# Tuning an antibody Fv against the copper chaperone CopZ

One arginine stands among six glutamates on a helix of CopZ, a copper chaperone from Syntrophothermus. This acidic helix and its neighboring loops form the site for an antibody Fv.

Target: MSEYKACQKATVKVVNVEGDSICERRKDHMKSMVLKVRGMTCMHCKANVEQALMQMSGVKEAEVHLQKGEVSVTFDDAVVDLEEIREEIEEIGYEVEG

Starting design: VH: QVQLVQSGAEVKKPGSSVKVSCKASGGSLSKFSISWVRQAPGQGLEWMGWIVAINGKTNYAQKFQGRVIITADESSNTAYMELNSLKSEDTAVYYCAKRGPRVLIGGRERRIDGFEIWGQGTMVTVSS VL: DIVLTQTPLSLPVSLGDQASISCRSSQSLLLSGYKNSLHWYLQKPGQSPKLLIYKVSNRASGVPDRFSGSGSGTDFTLKISRVEAEDLGVYFCSQRTSPLRTTFGAGTKLELK

Co-folded model of the target and the binder:
Amino acid sequence: MSEYKACQKATVKVVNVEGDSICERRKDHMKSMVLKVRGMTCMHCKANVEQALMQMSGVKEAEVHLQKGEVSVTFDDAVVDLEEIREEIEEIGYEVEG
Amino acid sequence: QVQLVQSGAEVKKPGSSVKVSCKASGGSLSKFSISWVRQAPGQGLEWMGWIVAINGKTNYAQKFQGRVIITADESSNTAYMELNSLKSEDTAVYYCAKRGPRVLIGGRERRIDGFEIWGQGTMVTVSS
Amino acid sequence: DIVLTQTPLSLPVSLGDQASISCRSSQSLLLSGYKNSLHWYLQKPGQSPKLLIYKVSNRASGVPDRFSGSGSGTDFTLKISRVEAEDLGVYFCSQRTSPLRTTFGAGTKLELK
């Protein structure tokens, strides 16, 4: 009759429109990308970029690698896409390659 | 709600310079770029350049390179546009403008991308 | 720099008419990171420009649904399904490319016949 099933790893319990408890896959839209970014030459540059990206709702992690001129970002692509991340970096004056 | 308020109208002689201010309120200038756009009487819009206040980086339209200087002062939350060697064809309304904010629409974050927030404009008249 | 060509430059209408304004880009706006960053503004006499449509087809806050935008690449259109008196003025398209450089079309004056 009723079913009391613990949801499996990577799923969560939700209730559909008919009132049935079902397991839906957890959001696995987490993407990790490395962006090549010109103009980041100092610790202020690192802090500025990281702060700007971490203020975006869909961004979970952001780290600037000054020596490589790279930004590592982990984001929920159901909330934000890479185009938005590029635009935010460029909004604060740095140029994203490619 | 970010608002941009500009300095008042100016009358200038040819060969002089003008510096128009653009004060932001309702948000920190350090969080966004400011563009400057002008419009001569009866004419279209011309983008002049932008500044990012937090690092002072600028980008100027080719037409204005060498004559325009865009600056920002974080402590007063104000951006400035200075145009040098004024000519009669520089008579125009000068606007500062900002891209729209980031919003969540249907759980998805995006920027209202375009100049959604404009200053009221500053008339600069260049005449002898 | 990218040139935006608007047609027509003047568009006489009667109230209630459908209006259509074209913006053609000298280069494709399908650039990486800024795909189709084409925007539309209305400027009424004595006022700052007002954003109507951003990124081709998205209405800005408070813009009535009689305004719609379409297009991709090089060819873009703004449509007004039923012109009202408050819609009269000059319409500008604009584009933005990396790194946030902007150009504007020359404008289209929407005016009564």
């Amino acid at each position: 009759m009723s079913e009391y099933k613990a949801c499996q790893k990577a799923t969560v319990k939700v209730v559909n429109v008919e009132g049935d408890s079902i397991c839906e896959r957890r959001k696995d839209h987490m993407k990790s990308m490395v962006l090549k970014v010109r103009g980041m030459t100092c610790m202020h540059c690192k802090a500025n970029v990281e702060q700007a990206l971490m203020q975006m709702s869909g961004v979970k992690e952001a780290e600037v690698h000054l020596q490589k001129g790279e930004v590592s970002v982990t984001f929920d692509d159901a909330v934000v896409d890479l185009e938005e991340i590029r635009e935010e970096i460029e909004e604060i004056g740095y140029e994203v390659e490619g | 709600q970010v608002q941009l308020v500009q300095s008042g109208a100016e009358v200038k002689k040819p060969g002089s310079s003008v510096k128009v201010s653009c004060k932001a309120s309702g948000g920190s200038l350090s969080k966004f770029s400011i563009s400057w756009v002008r419009q001569a009487p009866g004419q279209g819009l011309e983008w002049m350049g932008w500044i990012v206040a937090i690092n002072g980086k600028t980008n100027y339209a080719q037409k204005f390179q060498g004559r325009v200087i865009i600056t920002a002062d974080e402590s007063s939350n104000t951006a400035y546009m200075e145009l040098n060697s004024l000519k009669s064809e520089d008579t125009a309304v000068y606007y500062c403008a900002k891209r729209g904010p980031r919003v969540l629409i249907g759980g998805r974050e995006r920027r209202i991308d375009g100049f959604e927030i404009w200053g009221q404009g500053t008339m600069v008249t260049v005449s002898s | 720099d990218i040139v935006l060509t608007q047609t027509p430059l003047s568009l006489p209408v009667s109230l209630g008419d459908q209006a259509s304004i074209s913006c053609r880009s000298s280069q494709s706006l399908l650039l990486s990171g800024y795909k189709n960053s084409l925007h539309w503004y209305l400027q009424k006499p004595g006022q700052s420009p007002k954003l109507l449509i951003y990124k081709v087809s998205n209405r800005a806050s408070g813009v009535p649904d009689r305004f719609s935008g379409s297009g991709s690449g090089t060819d873009f259109t703004l449509k007004i399904s039923r012109v009202e008196a408050e819609d009269l003025g000059v319409y500008f398209c604009s584009q933005r490319t990396s790194p946030l450089r902007t150009t504007f079309g020359a404008g289209t004056k929407l005016e009564l016949k």

All structures and outcomes here come from comparing computed models, and nothing is measured. Binder residues are marked HC (heavy chain) or LC (light chain), while unmarked residues belong to the target. Numbering runs sequentially along each chain. Each trial alters the reference, the best design so far.

## Trial 1: HC p.Phe32Gly + HC p.Arg99Gly

Q: Assume HC p.Phe32Gly + HC p.Arg99Gly is introduced. Is binding predicted to drop?

A: No, it is predicted to stay level, so the reference stands. HC position 32 only grazes the target either way. In CDR-H3, HC Gly99 gives up the arginine's salt bridge with Glu91, but LC Arg96 switches from Glu87 to Glu91 and HC Arg110 pairs with Asp81. Neighboring charges may be covering the loss.

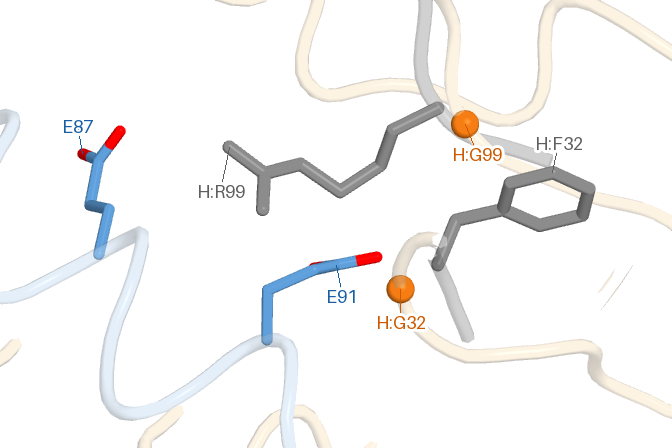
HC p.Arg99Gly + HC p.Phe32Gly near Glu87 and Glu91, with old side chains gray, new ones orange and target residues blue. The close-ups each come from a single predicted structure, whose polar contacts are dashed; the text goes by what most predictions agree on, which may be fewer bonds.

## Trial 2: LC p.Gly33Tyr + LC p.Tyr34Lys

Q: Verdict on LC p.Gly33Tyr + LC p.Tyr34Lys?

A: Neutral in the prediction, and not adopted. In CDR-L1, LC Tyr34 lies against Glu87 and Glu90, hydrogen-bonding to the latter. Its replacement forms a salt bridge with Glu87, while the new LC Tyr33 spreads along the helix and takes over the Glu90 bond. The tyrosine's job seems simply to move next door.

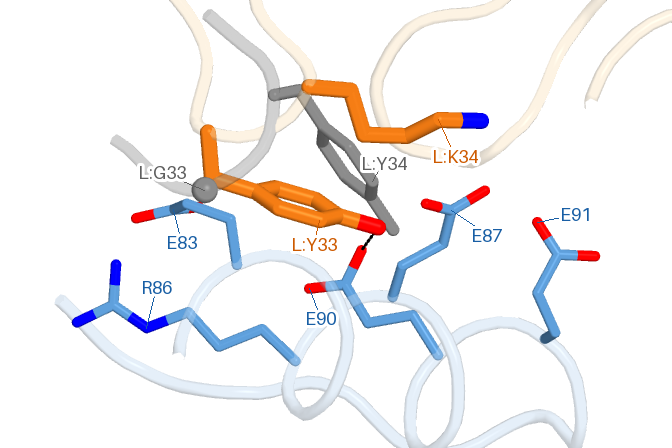
LC p.Gly33Tyr + LC p.Tyr34Lys with Glu83, Arg86, Glu87 and Glu90.

## Trial 3: HC p.Arg110Ile + LC p.Leu100Asn

Q: Is the HC p.Arg110Ile + LC p.Leu100Asn variant a worse binder than the reference?

A: No, it is predicted to be better, and becomes the reference. HC Ile110 rests against Glu84, which the arginine only brushes. In CDR-L3, LC Leu100 leans on Glu90 and Glu91, whereas asparagine hardly reaches Glu90. Withdrawing a greasy group from these acids may help, though neither swap is tested alone.

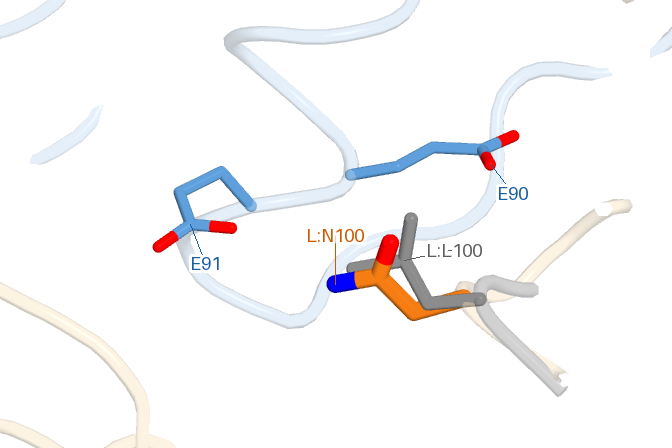
LC p.Leu100Asn beside Glu90 and Glu91.

## Trial 4: HC p.Ile54Leu + LC p.Tyr34Lys

Q: Suppose HC p.Ile54Leu + LC p.Tyr34Lys goes in. Does predicted binding fall?

A: No, it holds level, and the reference stays. HC position 54 skims Asn48 with either side chain. LC Lys34 loses the tyrosine's contacts with Arg86, Glu87 and Glu90, this time with no substitute ring. A new salt bridge between LC Lys35 and Asp81 may compensate.

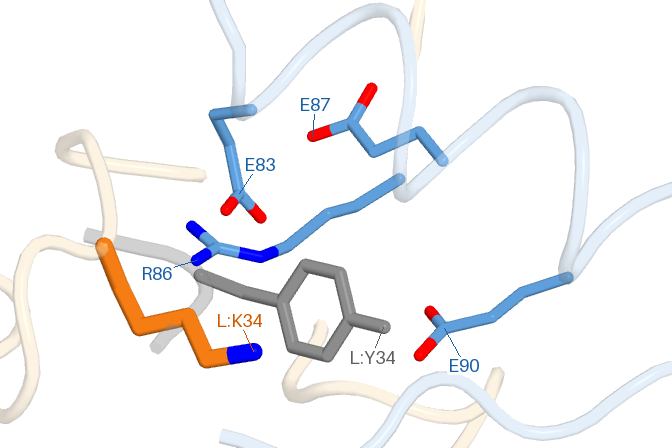
LC p.Tyr34Lys with Glu83, Arg86, Glu87 and Glu90.

## Trial 5: HC p.Asn55Met + LC p.Lys55Ile

Q: What is the verdict on HC p.Asn55Met + LC p.Lys55Ile?

A: Strongly detrimental, the model predicts, so both are dropped. In CDR-H2, HC Asn55 hydrogen-bonds to the Ile92 backbone, while methionine instead nestles against Tyr94. In CDR-L2, LC Lys55 forms salt bridges with Glu84 and Glu87, but isoleucine finds no lasting partner. Losing polar anchors on both chains plausibly explains the fall.

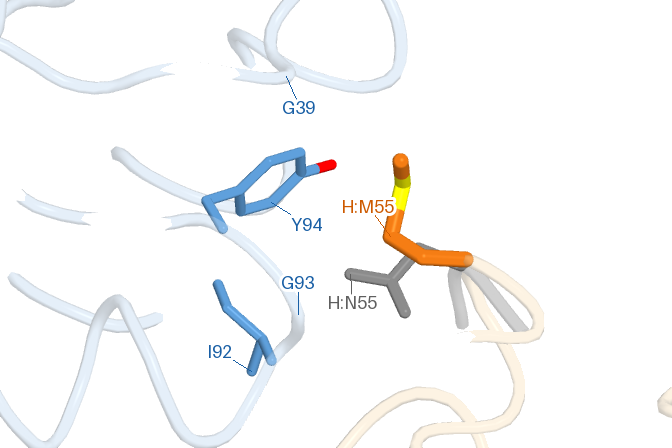
HC p.Asn55Met near Ile92, Gly93 and Tyr94, with the old binder overlaid on the new pose.

## Trial 6: HC p.Ile110Arg + LC p.Ser98Pro

Q: Does HC p.Ile110Arg + LC p.Ser98Pro bind worse than the reference?

A: Yes, it is predicted to, and is set aside. Restoring HC Arg110 loosens the contact with Glu84, and LC Pro98 lacks the hydroxyl that serine offers Glu90. Either could be responsible. Even with a new salt bridge from HC Arg108 to Asp81, the design falls short.

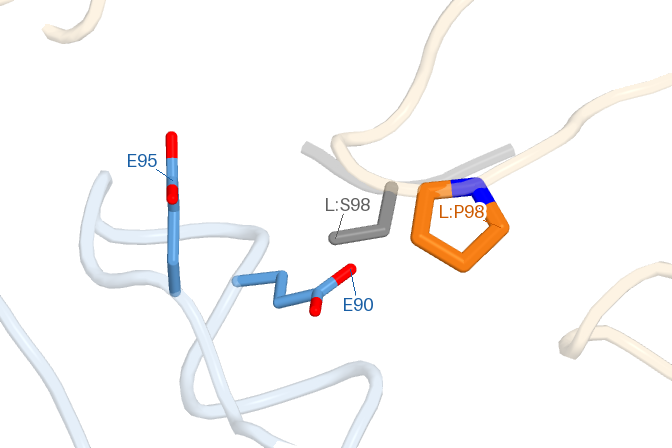
LC p.Ser98Pro with Glu90 and Glu95.

## Trial 7: HC p.Asn55Tyr + LC p.Asn100Tyr

Q: Assume HC p.Asn55Tyr + LC p.Asn100Tyr is introduced. Is binding expected to drop?

A: Yes, a drop is predicted, and the reference stays. HC Tyr55 trades the Ile92 backbone bond for hydrogen bonds to Asn48 and Tyr94, and sits against Ile92 and Tyr94. LC Tyr100 presses on Glu90 and bonds to its backbone. These richer contacts do not explain the decline.

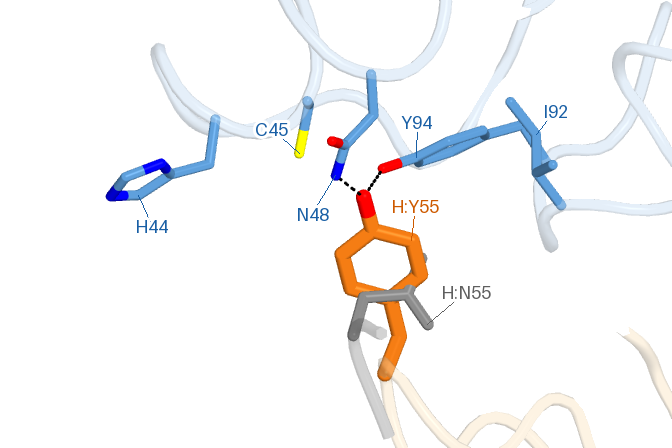
HC p.Asn55Tyr among Asn48, Ile92 and Tyr94.

## Trial 8: HC p.Ile54Lys + HC p.Arg108Ser

Q: Verdict on HC p.Ile54Lys + HC p.Arg108Ser?

A: Detrimental by prediction, and not kept. The Fv docks differently: HC Lys54 leaves the vicinity of Asn48 for Glu84 and the Val79 backbone. HC Arg108 holds the backbone of Asp77 and Ala78, whereas serine ends up bonded to Glu97. An added lysine may draw the binder toward another part of this acid-rich surface.

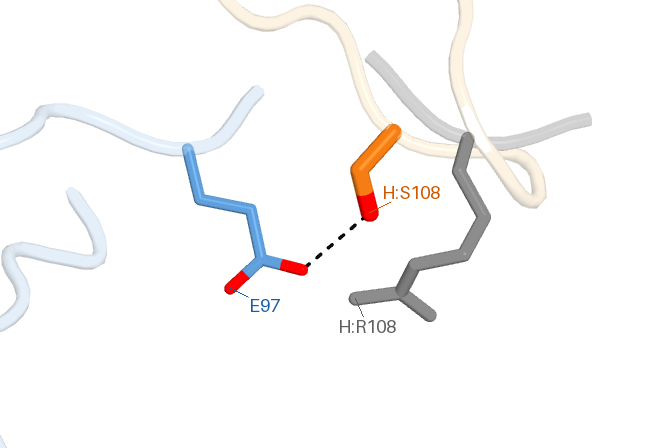
HC p.Arg108Ser by Glu97, with the old binder overlaid on the new pose.

## Trial 9: LC p.Tyr34Ile + LC p.Lys55Met

Q: Is the LC p.Tyr34Ile + LC p.Lys55Met variant worse at binding?

A: Yes, worse in the model, so it is discarded. Neither new side chain keeps a stable hold. The tyrosine's contacts with Arg86, Glu87 and Glu90 vanish, as do the lysine's salt bridges, and HC Ile110 and HC Arg111 let go of Glu84. Nonpolar replacements probably offer these carboxylates too little.

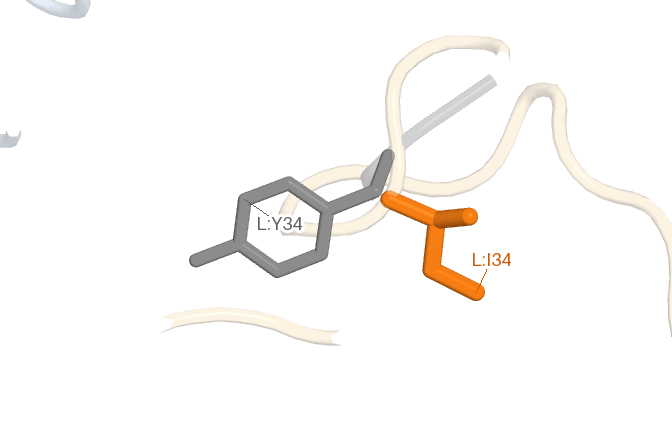
LC p.Tyr34Ile, with the old binder overlaid on the new pose and no target residue near enough to draw.

## Trial 10: HC p.Arg102Lys + HC p.Gly107Met

Q: With HC p.Arg102Lys + HC p.Gly107Met in place, is binding predicted to drop?

A: Yes, it is, and the reference stands. HC Arg102 touches Met56 and pairs with Glu84 and Glu88, while lysine keeps only Glu88. Arginine's broad guanidinium may span neighboring acids better. However, HC Met107 also reaches Lys9 and Ala10, and HC residues 108 and 109 lose contacts, so a disturbed loop could be the cause.

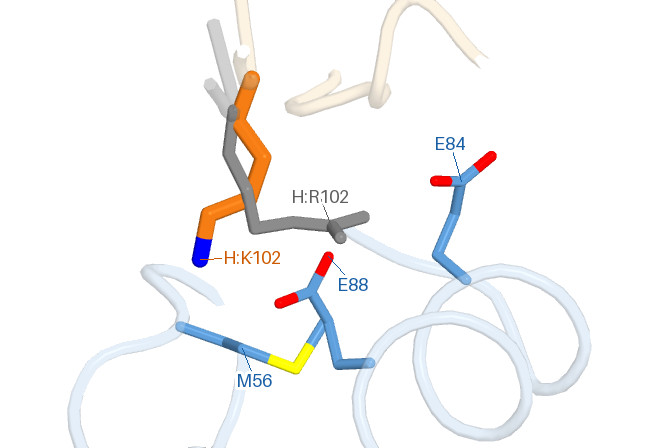
HC p.Arg102Lys with Met56, Glu84 and Glu88.

## Trial 11: HC p.Glu109Ser + LC p.Pro99Gly

Q: And the verdict on HC p.Glu109Ser + LC p.Pro99Gly?

A: Beneficial, as predicted binding goes, and this is the new reference. HC Ser109 gives up the glutamate's contacts with Met56, Ser57 and Gly58, keeps the backbone pairing with Val79 and settles against Val80. LC Gly99 bonds to Glu90 through its backbone, which, unlike proline's, has an NH to donate. HC Trp50 meets Glu91, although HC Ser33 and LC Ser98 lose hydrogen bonds. Less negative charge and a freed backbone may both contribute.

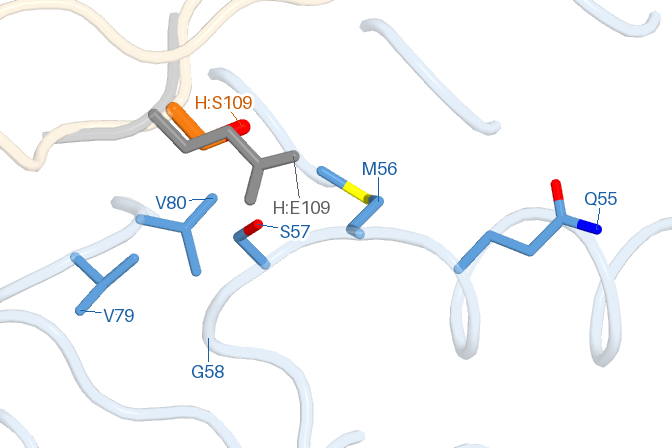
HC p.Glu109Ser with Met56, Ser57, Val79 and Val80.

## Trial 12: HC p.Arg99Thr + LC p.Asn100Leu

Q: Is HC p.Arg99Thr + LC p.Asn100Leu a weaker binder than the reference?

A: Yes, it is predicted to be weaker, and is not kept. HC Thr99 loses the Glu91 salt bridge. LC Leu100 replaces a hydrogen bond to the Glu90 backbone with nonpolar contact on Glu90 and Glu91, and HC Trp50 pulls away. Since trial 1 tolerates losing HC Arg99, suspicion leans toward the leucine, without proof.

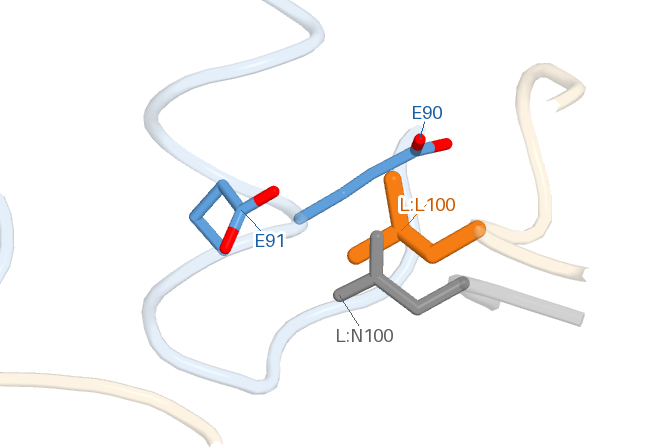
LC p.Asn100Leu beside Glu90 and Glu91.

## Trial 13: HC p.Val103Ile + HC p.Asp113Ser

Q: Assume HC p.Val103Ile + HC p.Asp113Ser is introduced. Is binding predicted to drop?

A: No, it is predicted to rise, giving a new reference. HC position 103 makes no lasting contact either way. HC Asp113 sits close to Glu87, acid against acid, and serine turns that encounter into a hydrogen bond. This relief is the likeliest explanation, though the swaps are not separated. The gain comes despite HC Arg99 losing its Glu91 salt bridge.

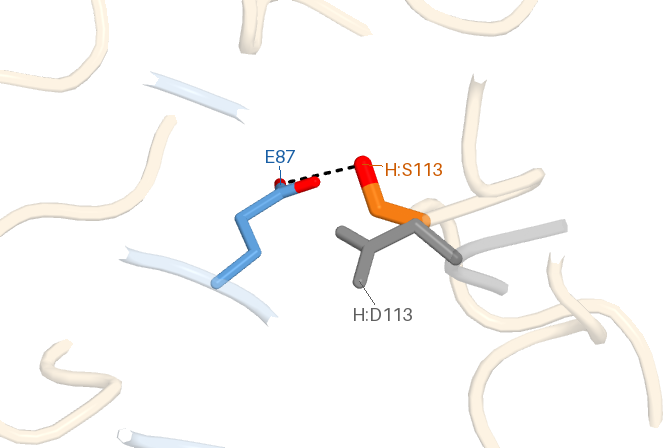
HC p.Asp113Ser facing Glu87.

## Trial 14: HC p.Arg111Asp + LC p.Tyr34Val

Q: Verdict on HC p.Arg111Asp + LC p.Tyr34Val?

A: Severely detrimental in the prediction, and rejected. The variant cannot be placed reliably, so its contacts are unknown. In the reference, HC Arg111 bonds to Glu84 through its backbone, pairs with Glu88 and touches Glu91, while LC Tyr34 covers the helix and bonds to Glu90. Aspartate would presumably be repelled, and valine can replace neither ring nor hydroxyl.

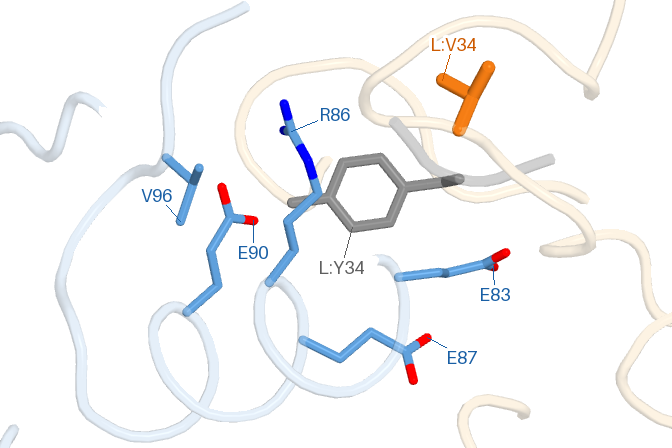
LC p.Tyr34Val near Glu83, Arg86, Glu87 and Glu90, with the variant overlaid on the earlier design's pose.

## Trial 15: HC p.Val52Gly + HC p.Arg108Lys

Q: Is the HC p.Val52Gly + HC p.Arg108Lys variant worse at binding than the reference?

A: No, they are predicted to be comparable, and the reference stays. HC Gly52 loses valine's snug fit on Ile92 and Gly93, and HC Asn55 releases Ile92. HC Lys108 exchanges bonds to the Asp77 and Ala78 backbone for contact with Val79. New backbone pairing of HC Ala53 with Glu91 and Ile92 may offset these losses.

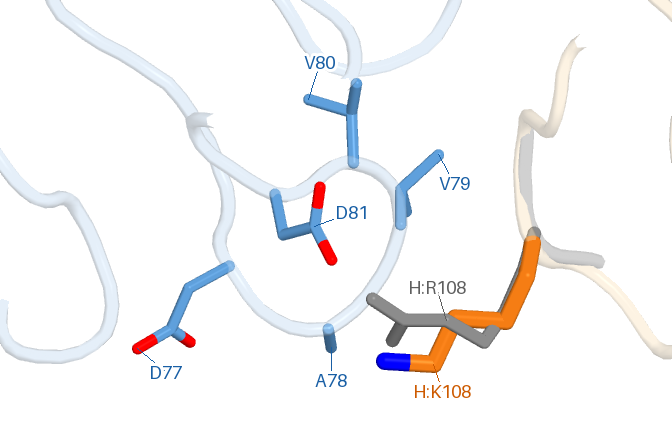
HC p.Arg108Lys along the loop from Asp77 to Asp81.

## What this target asks of a binder

The best design comes from trial 13 and carries HC p.Val103Ile + HC p.Glu109Ser + HC p.Arg110Ile + HC p.Asp113Ser + LC p.Pro99Gly + LC p.Leu100Asn. Its modelled interface is confident, and its predicted binding is far better than the start's.

Final design: VH: QVQLVQSGAEVKKPGSSVKVSCKASGGSLSKFSISWVRQAPGQGLEWMGWIVAINGKTNYAQKFQGRVIITADESSNTAYMELNSLKSEDTAVYYCAKRGPRILIGGRSIRISGFEIWGQGTMVTVSS VL: DIVLTQTPLSLPVSLGDQASISCRSSQSLLLSGYKNSLHWYLQKPGQSPKLLIYKVSNRASGVPDRFSGSGSGTDFTLKISRVEAEDLGVYFCSQRTSGNRTTFGAGTKLELK

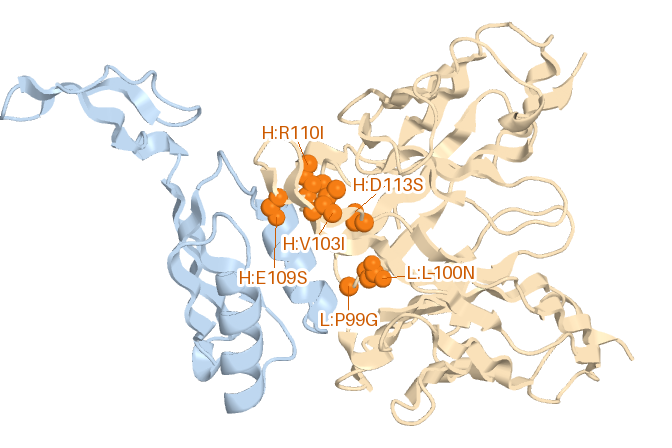
The whole final complex, with the target pale blue, the binder pale orange and side chains that differ from the start as orange spheres.

The predictions favor positive charge at the middle of the helix: HC Arg102 and HC Arg111 around Glu84 and Glu88, and LC Lys55 between Glu84 and Glu87. They also favor compact polar groups near the acids, with HC Ser113 at Glu87, HC Ser33 at Glu91, and LC Ser98, LC Gly99 and LC Asn100 at Glu90. At the edges, HC Ser109 pairs with the Val79 backbone and HC Asn55 with that of Ile92. LC Tyr34 lies along the helix, though lysine is tolerated there.

Because every swap is tested in a pair, individual preferences remain inferences. The models argue against acidic side chains in CDR-H3, nonpolar replacements at LC positions 34 and 55, and bulk at HC position 55 or LC position 100.